# Nanobody against an OmpA-like domain: mutation notes

The target is the OmpA-like domain-containing protein from Phyllobacterium brassicacearum, and the binder is a nanobody. Every structure here is a computed model, and every statement that a mutation helps or hurts binding rests on computed interface scores, not on experiments. Nanobody residues are numbered sequentially along the chain shown, not by an antibody scheme.

Target sequence: MSLPGDVLFAFDSDAVSKNAEPALEKITRFIASVPAGVVVVEGHTDSVGTQAYNHDLSRRRARSVAAWLTAHGVPEARLTERGKGEGEPVATNETEAGKATNRRVDFIVPK

Starting nanobody, the first baseline: QVQLQESGGGLVQPGGSLRLSCAASGTIVEDAYMGWYRQAPGKERELVASIISAENIKYAESVEGRFTISRDNVKNTLYLQMNSLKPEDTAMYYCRDLYYKSWGQGTQVTVSS

Backbone model:
């Protein structure tokens, strides 16, 4: 399951947007519905910027989302976070639509 | 490094009140996602209250209506006002910065007649 970065964050930011809260409430319920085990919160960027910058931004974004989920009742033992920067695209980085698709946070369930 | 120091615990009779304080350094409480946890003997730590903003505060069902989380941004301090205390509230109480994942040392609350 994935959420668009443009919904979750303002441009070049790791602070969770107020506009993202309804979607994150759904993620809270989704995590409660899946088997016990660790859900990975994984940040991703497009290819704009350096690899080092994007890795750090994606990590900070994943951490912010994990902290938000914890504040809303998801047990910390159910969560881990990591950033992948631009290194795992799911669409082309040569179009704005593809870049928008790559700017995302993935929620990777156990098994 | 984020450093958190809790105070304000103690022994109190059922129905009594306590206010816990958490002095913070290395983080700005106004901007931080903060929480209060408790750990009763033989149990895991559980989140009892969290604050993301003045408009985004959450409580565990067991404490809602009795506990109030707040902060003093001038003192960079997080508070937990605990009213109508019950024996079930007996626990070590911990302050936490949820982003940096830092813990305080804890302050003991004992509710006993």
């Amino acid at each position: 399951m994935s959420l668009p970065g443009d919904v979750l964050f303002a441009f070049d930011s790791d602070a969770v947007s107020k506009n993202a809260e309804p979607a994150l409430e759904k993620i809270t319920r989704f995590i409660a519905s899946v088997p016990a085990g660790v859900v990975v919160v994984e940040g991703h960027t497009d290819s704009v910027g350096t690899q080092a910058y994007n890795h750090d931004l994606s990590r900070r974004r994943a951490r912010s989302v994990a902290a938000w989920l914890t504040a809303h009742g998801v047990p910390e033992a159910r969560l881990t976070e990591r950033g992948k920067g631009e290194g795992e695209p799911v669409a082309t980085n040569e179009t704005e639509a593809g870049k928008a698709t790559n700017r995302r946070v993935d929620f990777i369930v156990p098994k | 490094q984020v450093q958190l120091q809790e105070s304000g615990g103690g022994l109190v009779q059922p129905g009594g009140s306590l206010r816990l304080s958490c002095a913070a350094s290395g983080t700005i409480v106004e901007d931080a996602y903060m929480g209060w946890y408790r750990q009763a003997p033989g149990k895991e730590r559980e989140l009892v209250a969290s604050i993301i903003s003045a408009e985004n505060i959450k409580y565990a069902e067991s404490v809602e209506g009795r506990f109030t989380i707040s902060r003093d941004n001038v003192k960079n301090t997080l508070y937990l006002q605990m009213n109508s205390l019950k024996p079930e509230d007996t626990a070590m109480y911990y302050c936490r910065d949820l982003y940096y994942k830092s813990w305080g040392q804890g302050t003991q609350v004992t509710v006993s007649s």

1. The first mutant carries Y99S, in CDR3 of the nanobody. The mutation is expected to hurt badly, and the baseline stays as it is. In the baseline, Tyr99 lies against Arg63 and Ser64 of the target. With Ser99 in its place, the model gives no placement reliable enough to read contacts from. A likely reason is size: Ser is much smaller than Tyr and has no aromatic ring to cover that patch.

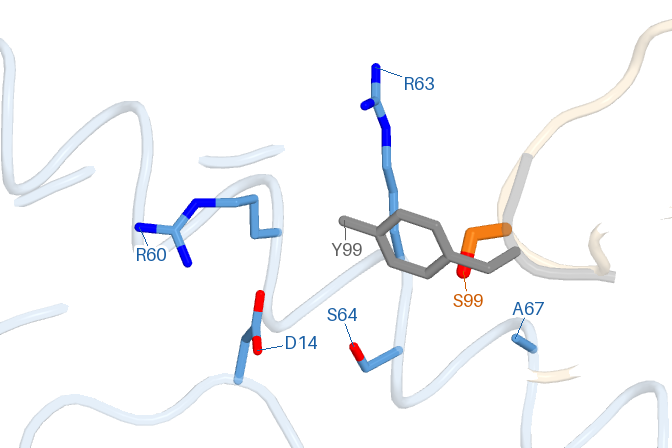
Close-up of Y99S, with the old side chain in gray, the new one in orange, and target residues including Arg63, Ser64 and Asp14 in blue. In every panel, a dashed line is a polar contact in that particular model; the text follows the consensus of the predictions, so the two can differ.

2. R96A is also in CDR3. Computed binding goes down by a wide margin, so Arg96 is kept. This Arg forms a salt bridge with Glu76 of the target. Ala96 has no charge to offer Glu76, and the predicted placement is again too uncertain to interpret. The loss of a charge pair is the simplest inference.

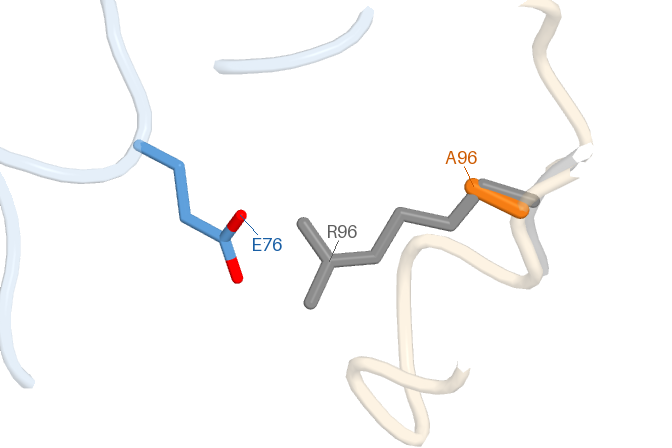
Close-up of R96A beside target residue Glu76.

3. Y33N changes a CDR1 residue. It is computed to be unfavorable, a clear drop though a smaller one than the two before it, and the baseline does not change. Tyr33 packs against Ala67 and Trp68 on a target helix. No trustworthy contacts can be assigned to Asn33. Asn is smaller and more polar than Tyr, which probably suits this largely nonpolar surface less well.

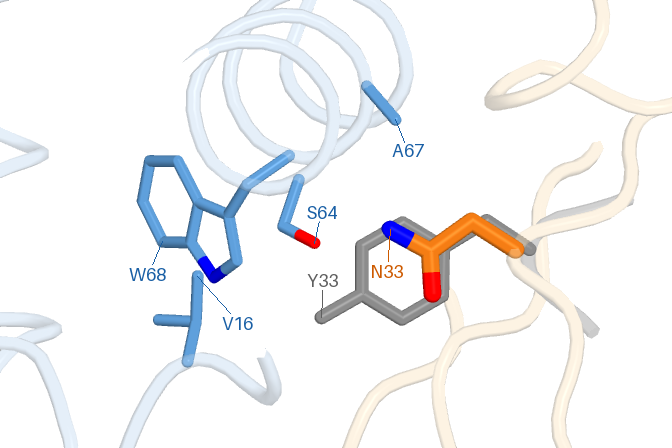
Close-up of Y33N, with target residues Ser64, Ala67, Trp68 and Val16 drawn.

4. I52V trims a CDR2 side chain by one carbon. The mutation is expected to help a great deal, and Val52 is carried forward into the new baseline. Ile52 packs on Trp68, Ala71 and His72 of the target, whereas Val52 keeps only the contact with Trp68. The contact list therefore gets shorter while the prediction improves, and the contacts do not explain why. The slightly smaller side chain may simply fit better here.

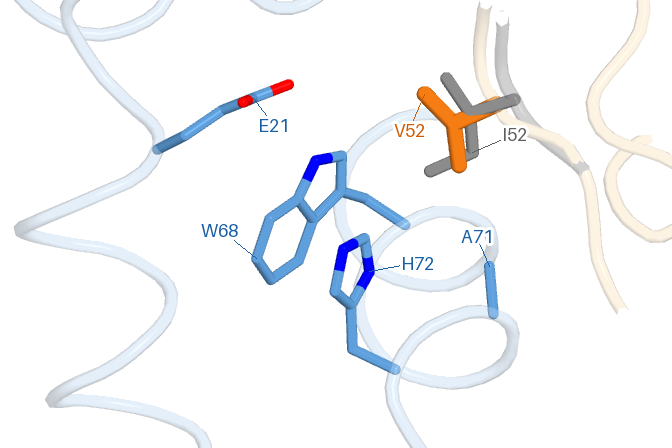
Close-up of I52V, with target residues Trp68, Ala71, His72 and Glu21 drawn.

5. Y33N returns, this time on the baseline that contains Val52. Computed binding goes down sharply, and Tyr33 stays. In this baseline too, Tyr33 packs on Ala67 and Trp68. Asn33 makes only marginal contact with Ser64, Ala67 and Trp68, and framework residue Leu47 of the nanobody also loses its packing on Ala71. As before, a small polar side chain seems a poor replacement for a large aromatic one against this surface.

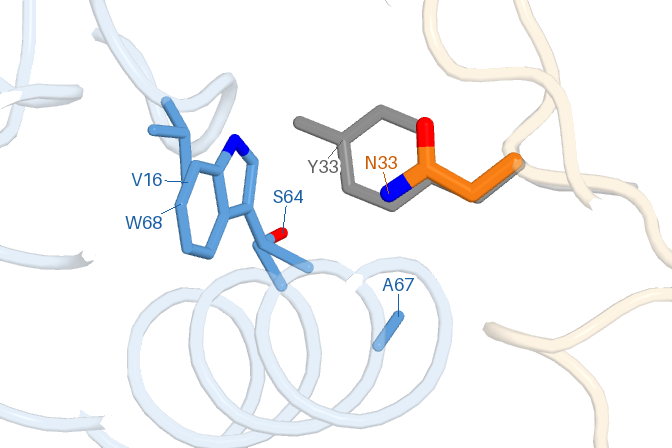
Close-up of Y33N in the Val52 background, near target residues Ala67, Trp68, Ser64 and Val16.

6. L98F puts an aromatic ring in CDR3. This mutant is computed to be favorable, a clear gain, and becomes the baseline with Val52 and Phe98 together. Leu98 and Phe98 pack on the same three target residues: Ala67, Thr70 and Ala71. Changes appear nearby: Val52 shifts its packing from Trp68 to His72, Asn56 now packs on His72, and Leu47 no longer touches Ala71. The larger, aromatic side chain may cover the same nonpolar patch more fully, though the contact list alone cannot show that.

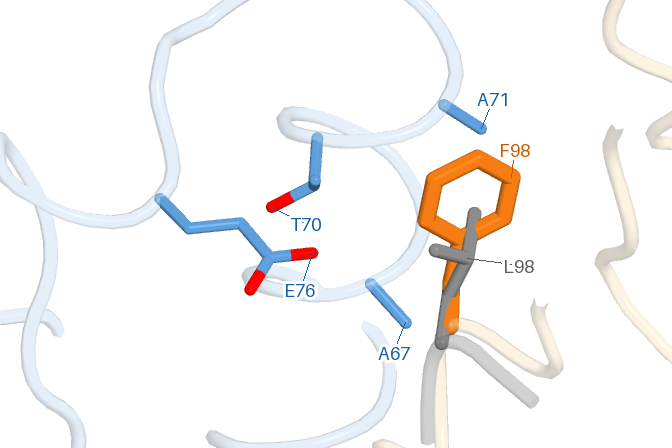
Close-up of L98F, with target residues Ala67, Thr70, Ala71 and Glu76 drawn.

7. V52R replaces the small CDR2 side chain with a long, charged one. It is expected to hurt severely, and Val52 remains in the baseline. Val52 packs on His72 of the target at this stage. Arg52 has no placement that the model supports with confidence. Its bulk and positive charge are probably both out of keeping with a spot that a small nonpolar side chain fills.

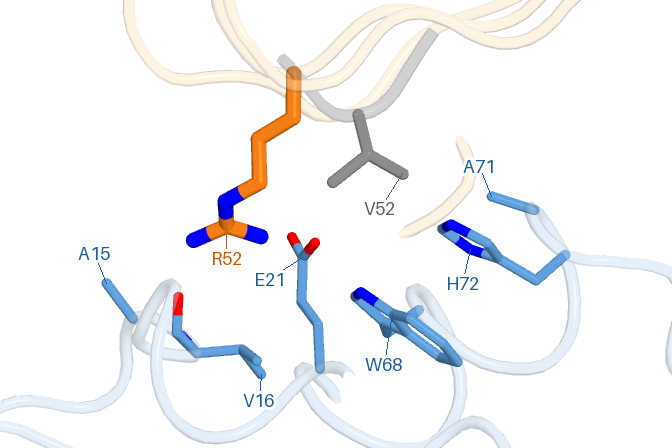
Close-up of V52R, with target residues His72, Trp68, Ala71 and Glu21 among those drawn.

8. Y33P tests a compact nonpolar residue in CDR1. Computed binding goes down clearly, and the baseline keeps Tyr33. Tyr33 packs on both Ala67 and Trp68, while Pro33 reaches only Ala67. Pro is nonpolar, so polarity is unlikely to be the problem here. The likelier explanation is that it is too small to cover Trp68 as well.

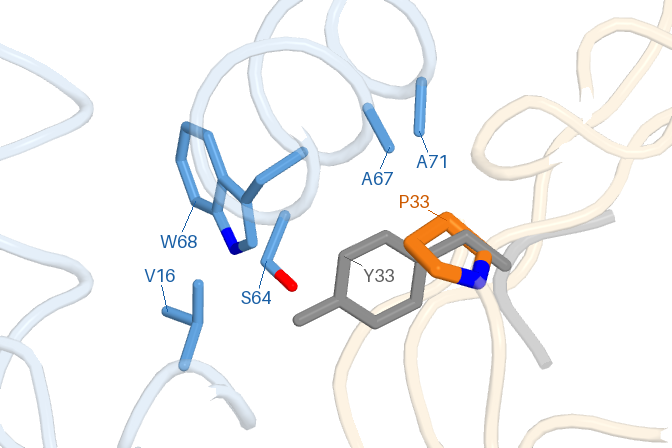
Close-up of Y33P, with target residues Ala67, Trp68, Ala71, Ser64 and Val16 drawn.

9. F98I swaps the CDR3 aromatic ring for a branched aliphatic side chain. The mutant is computed to be unfavorable by a clear margin, so Phe98 stays. Ile98 packs on the same residues as Phe98, namely Ala67, Thr70 and Ala71, and Tyr99 even gains packing on Ala67. The listed contacts do not account for the drop. Losing the larger aromatic surface is a plausible reason, consistent with the comparison of Leu and Phe at this position.

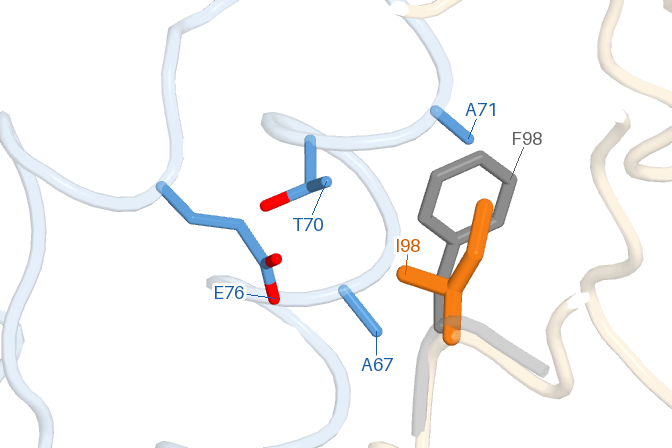
Close-up of F98I, with target residues Ala67, Thr70, Ala71 and Glu76 drawn.

10. S50K affects a small CDR2 residue. A large loss is predicted, and the baseline is unchanged. The side chain of Ser50 hydrogen-bonds to the backbone of Ala71 on the target, and the residue also packs against Ala71. For Lys50 the model offers no dependable contacts. Lys is far larger than Ser and carries a charge, so it probably cannot take over the place of a small hydroxyl side chain.

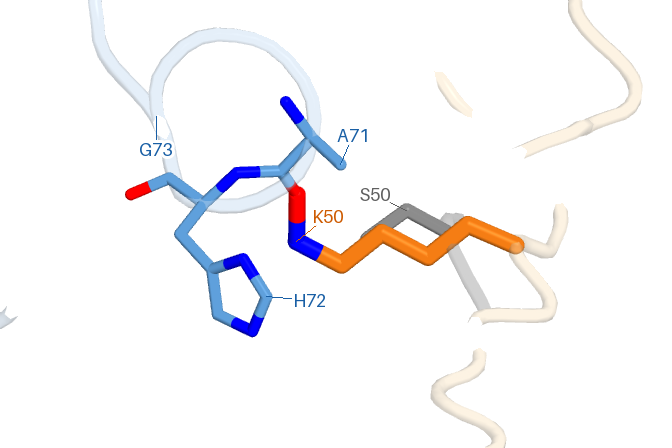
Close-up of S50K, with target residues Ala71, His72 and Gly73 drawn.

11. N56S shortens another CDR2 side chain. The mutation is expected to hurt a great deal, and Asn56 is retained. Asn56 hydrogen-bonds to both Glu21 and His72 of the target and packs on His72. Ser56 keeps only the hydrogen bond to His72. Ser is polar too, so the trouble is more likely its smaller size, which may leave Glu21 out of reach.

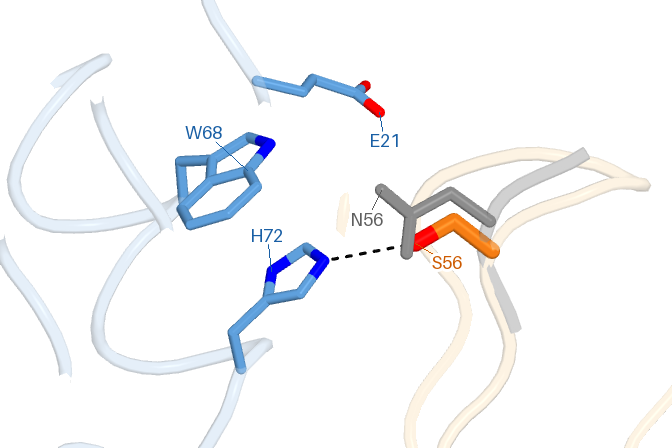
Close-up of N56S, with target residues Glu21, His72 and Trp68 drawn.

12. E55W removes an acidic side chain from CDR2. Computed binding goes down, a clear decline, and Glu55 stays in the baseline. Glu55 forms a salt bridge with Lys18 of the target, while Trp55 makes only slight contact with it. Trp has no negative charge to pair with Lys, and its extra size does not appear to make up for that.

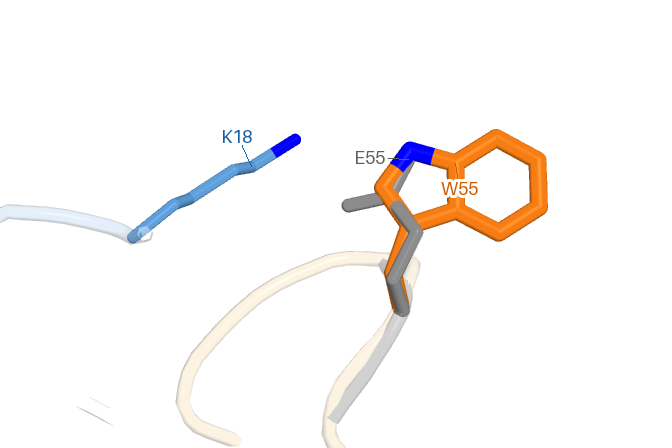
Close-up of E55W beside target residue Lys18.

13. Y99G strips the CDR3 side chain away almost entirely. This is computed to be strongly unfavorable, and the baseline keeps Tyr99. The packing of Tyr99 on Arg63 and Ser64 is what is at stake. Gly99 gives no pose firm enough to read. With no side chain beyond a hydrogen, Gly has nothing with which to cover those two target residues, which fits the result for Ser at the same position.

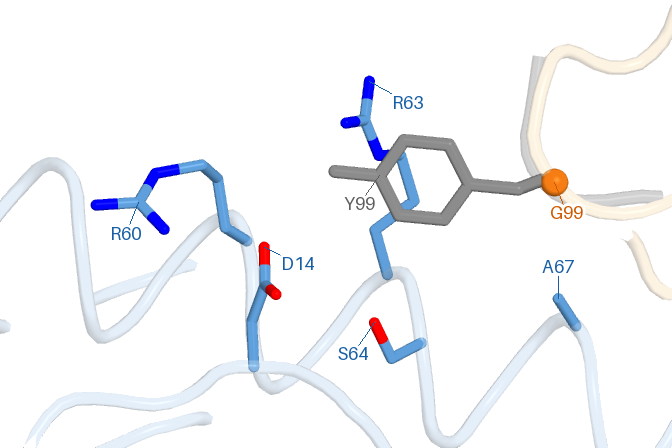
Close-up of Y99G, with target residues Arg63, Ser64, Asp14, Arg60 and Ala67 drawn.

14. Y33M brings a long, flexible, nonpolar side chain to CDR1. The mutant is expected to help, by a clear margin, and Met33 joins Val52 and Phe98 in the new baseline. Tyr33 packs on Ala67 and Trp68; Met33 keeps both contacts and adds Ser64. Unlike Asn, Met is nonpolar, and unlike Pro, it is long, so it may have both the character and the reach for this surface.

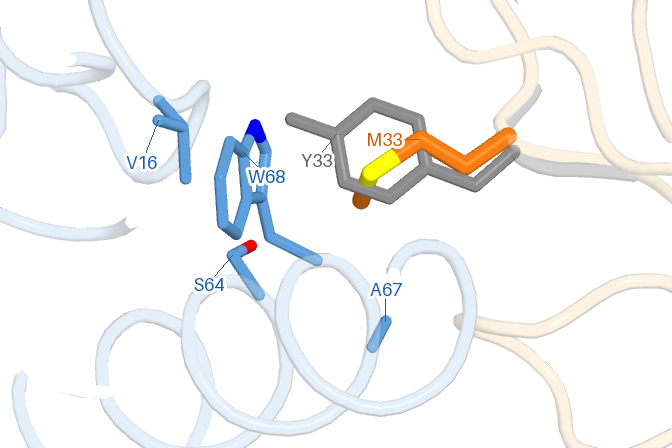
Close-up of Y33M, with target residues Ser64, Ala67, Trp68 and Val16 drawn.

15. N56Y enlarges the CDR2 residue that faces Glu21 and His72. Computed binding goes down heavily, and Asn56 remains. Asn56 hydrogen-bonds to both target residues and packs on His72. Tyr56 packs on both but hydrogen-bonds only to His72. The lost hydrogen bond to Glu21 is common to the Ser and Tyr mutants, so it is a reasonable suspect.

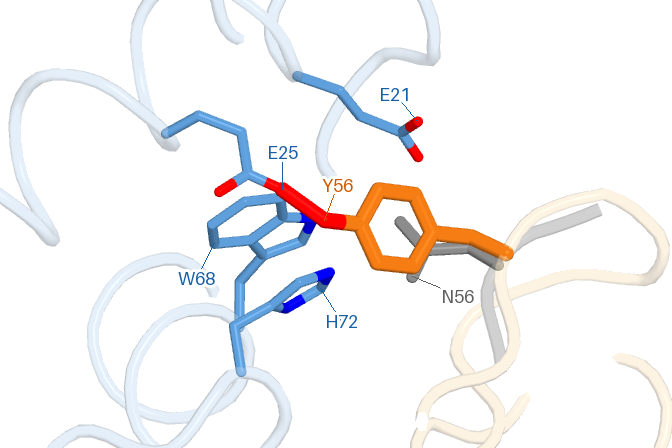
Close-up of N56Y, with target residues Glu21, His72, Glu25 and Trp68 drawn.

16. K58R exchanges one positively charged CDR2 side chain for another. It is expected to make no real difference, and the baseline keeps Lys58. Both Lys58 and Arg58 pack on His72 of the target. The two side chains are alike in charge and similar in length, which is consistent with the even result.

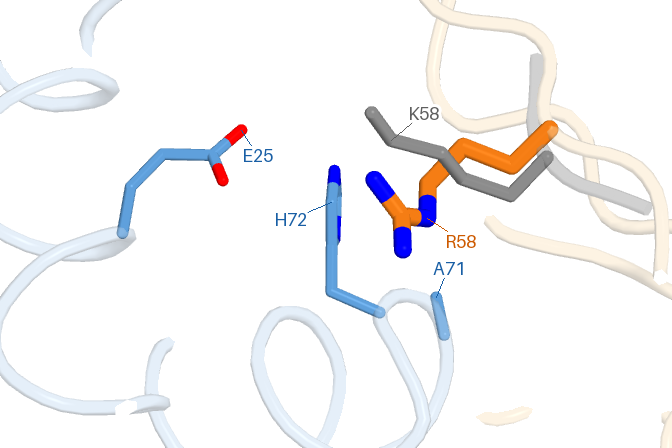
Close-up of K58R, with target residues His72, Ala71 and Glu25 drawn.

17. Y99V places a mid-sized nonpolar side chain in CDR3. The mutation is computed to be unfavorable, a clear loss, and Tyr99 is kept. In the current baseline, Tyr99 hydrogen-bonds to Asp14 and packs on Arg63 and Ser64. Val99 still packs on Arg63 and picks up Ala67, but it loses Ser64 and the hydrogen bond to Asp14. Val has no polar group to replace that bond, and it is smaller than Tyr, so both may contribute.

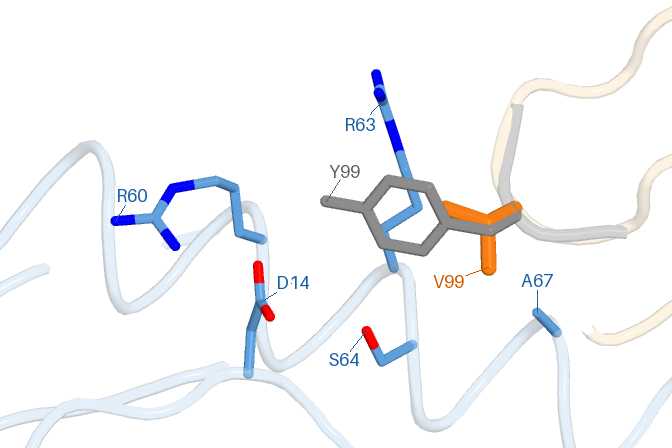
Close-up of Y99V, with target residues Asp14, Arg63, Ser64, Ala67 and Arg60 drawn.

The best design overall is the baseline carrying Y33M, I52V and L98F. Its computed binding is far better than that of the starting nanobody, and its predicted interface is a confident one.

Final nanobody: QVQLQESGGGLVQPGGSLRLSCAASGTIVEDAMMGWYRQAPGKERELVASIVSAENIKYAESVEGRFTISRDNVKNTLYLQMNSLKPEDTAMYYCRDFYYKSWGQGTQVTVSS

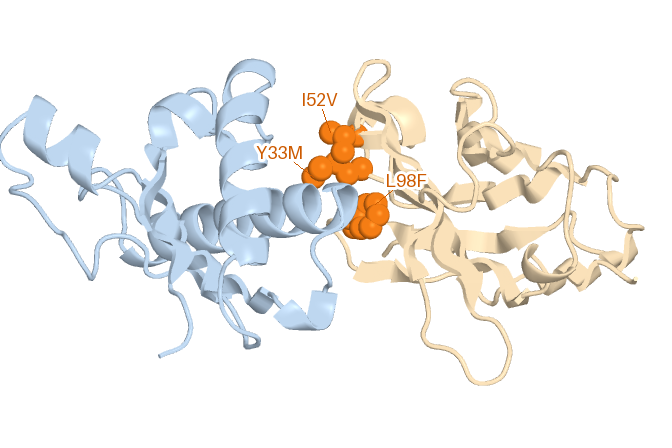
The whole final complex, with the target in pale blue, the nanobody in pale orange, and the side chains that differ from the start as orange spheres.

## What this target wants from a binder

The predictions favor a nonpolar center with polar and charged contacts around it. At position 33, facing Ala67 and Trp68, a long nonpolar side chain is preferred: Met is favored over Tyr, while Asn and Pro both lose. Met was tried only with Val52 and Phe98 already present, so its benefit elsewhere is uncertain. Position 98, against Ala67, Thr70 and Ala71, favors aromatic Phe over Leu or Ile, although the contacts do not show why.

CDR2 calls for restraint in size. Position 52 favors Val over Ile, for reasons the contacts leave open, and is predicted to tolerate Arg poorly. Small Ser50 suits Ala71, and Lys there is predicted to be costly. Asn56 seems well matched to Glu21 and His72, since both a smaller and a larger replacement lose. At position 58, Lys and Arg appear interchangeable against His72.

Tyr99 is worth keeping: Ser, Gly and Val all fall short, which suggests a need for both a large ring and a polar group near Asp14, Arg63 and Ser64. Charge matters too. Arg96 pairs with Glu76, and losing it is predicted to hurt badly; Glu55 opposite Lys18 also looks useful, though only Trp was tried in its place. Lys101, which pairs with Glu81, and Tyr37, which hydrogen-bonds to Glu76, were never varied, so their importance is only presumed.

The main things to avoid, as the predictions have it, are small replacements at position 33, bulky charged ones at positions 50 and 52, and any change that leaves Glu76 without its positively charged partner.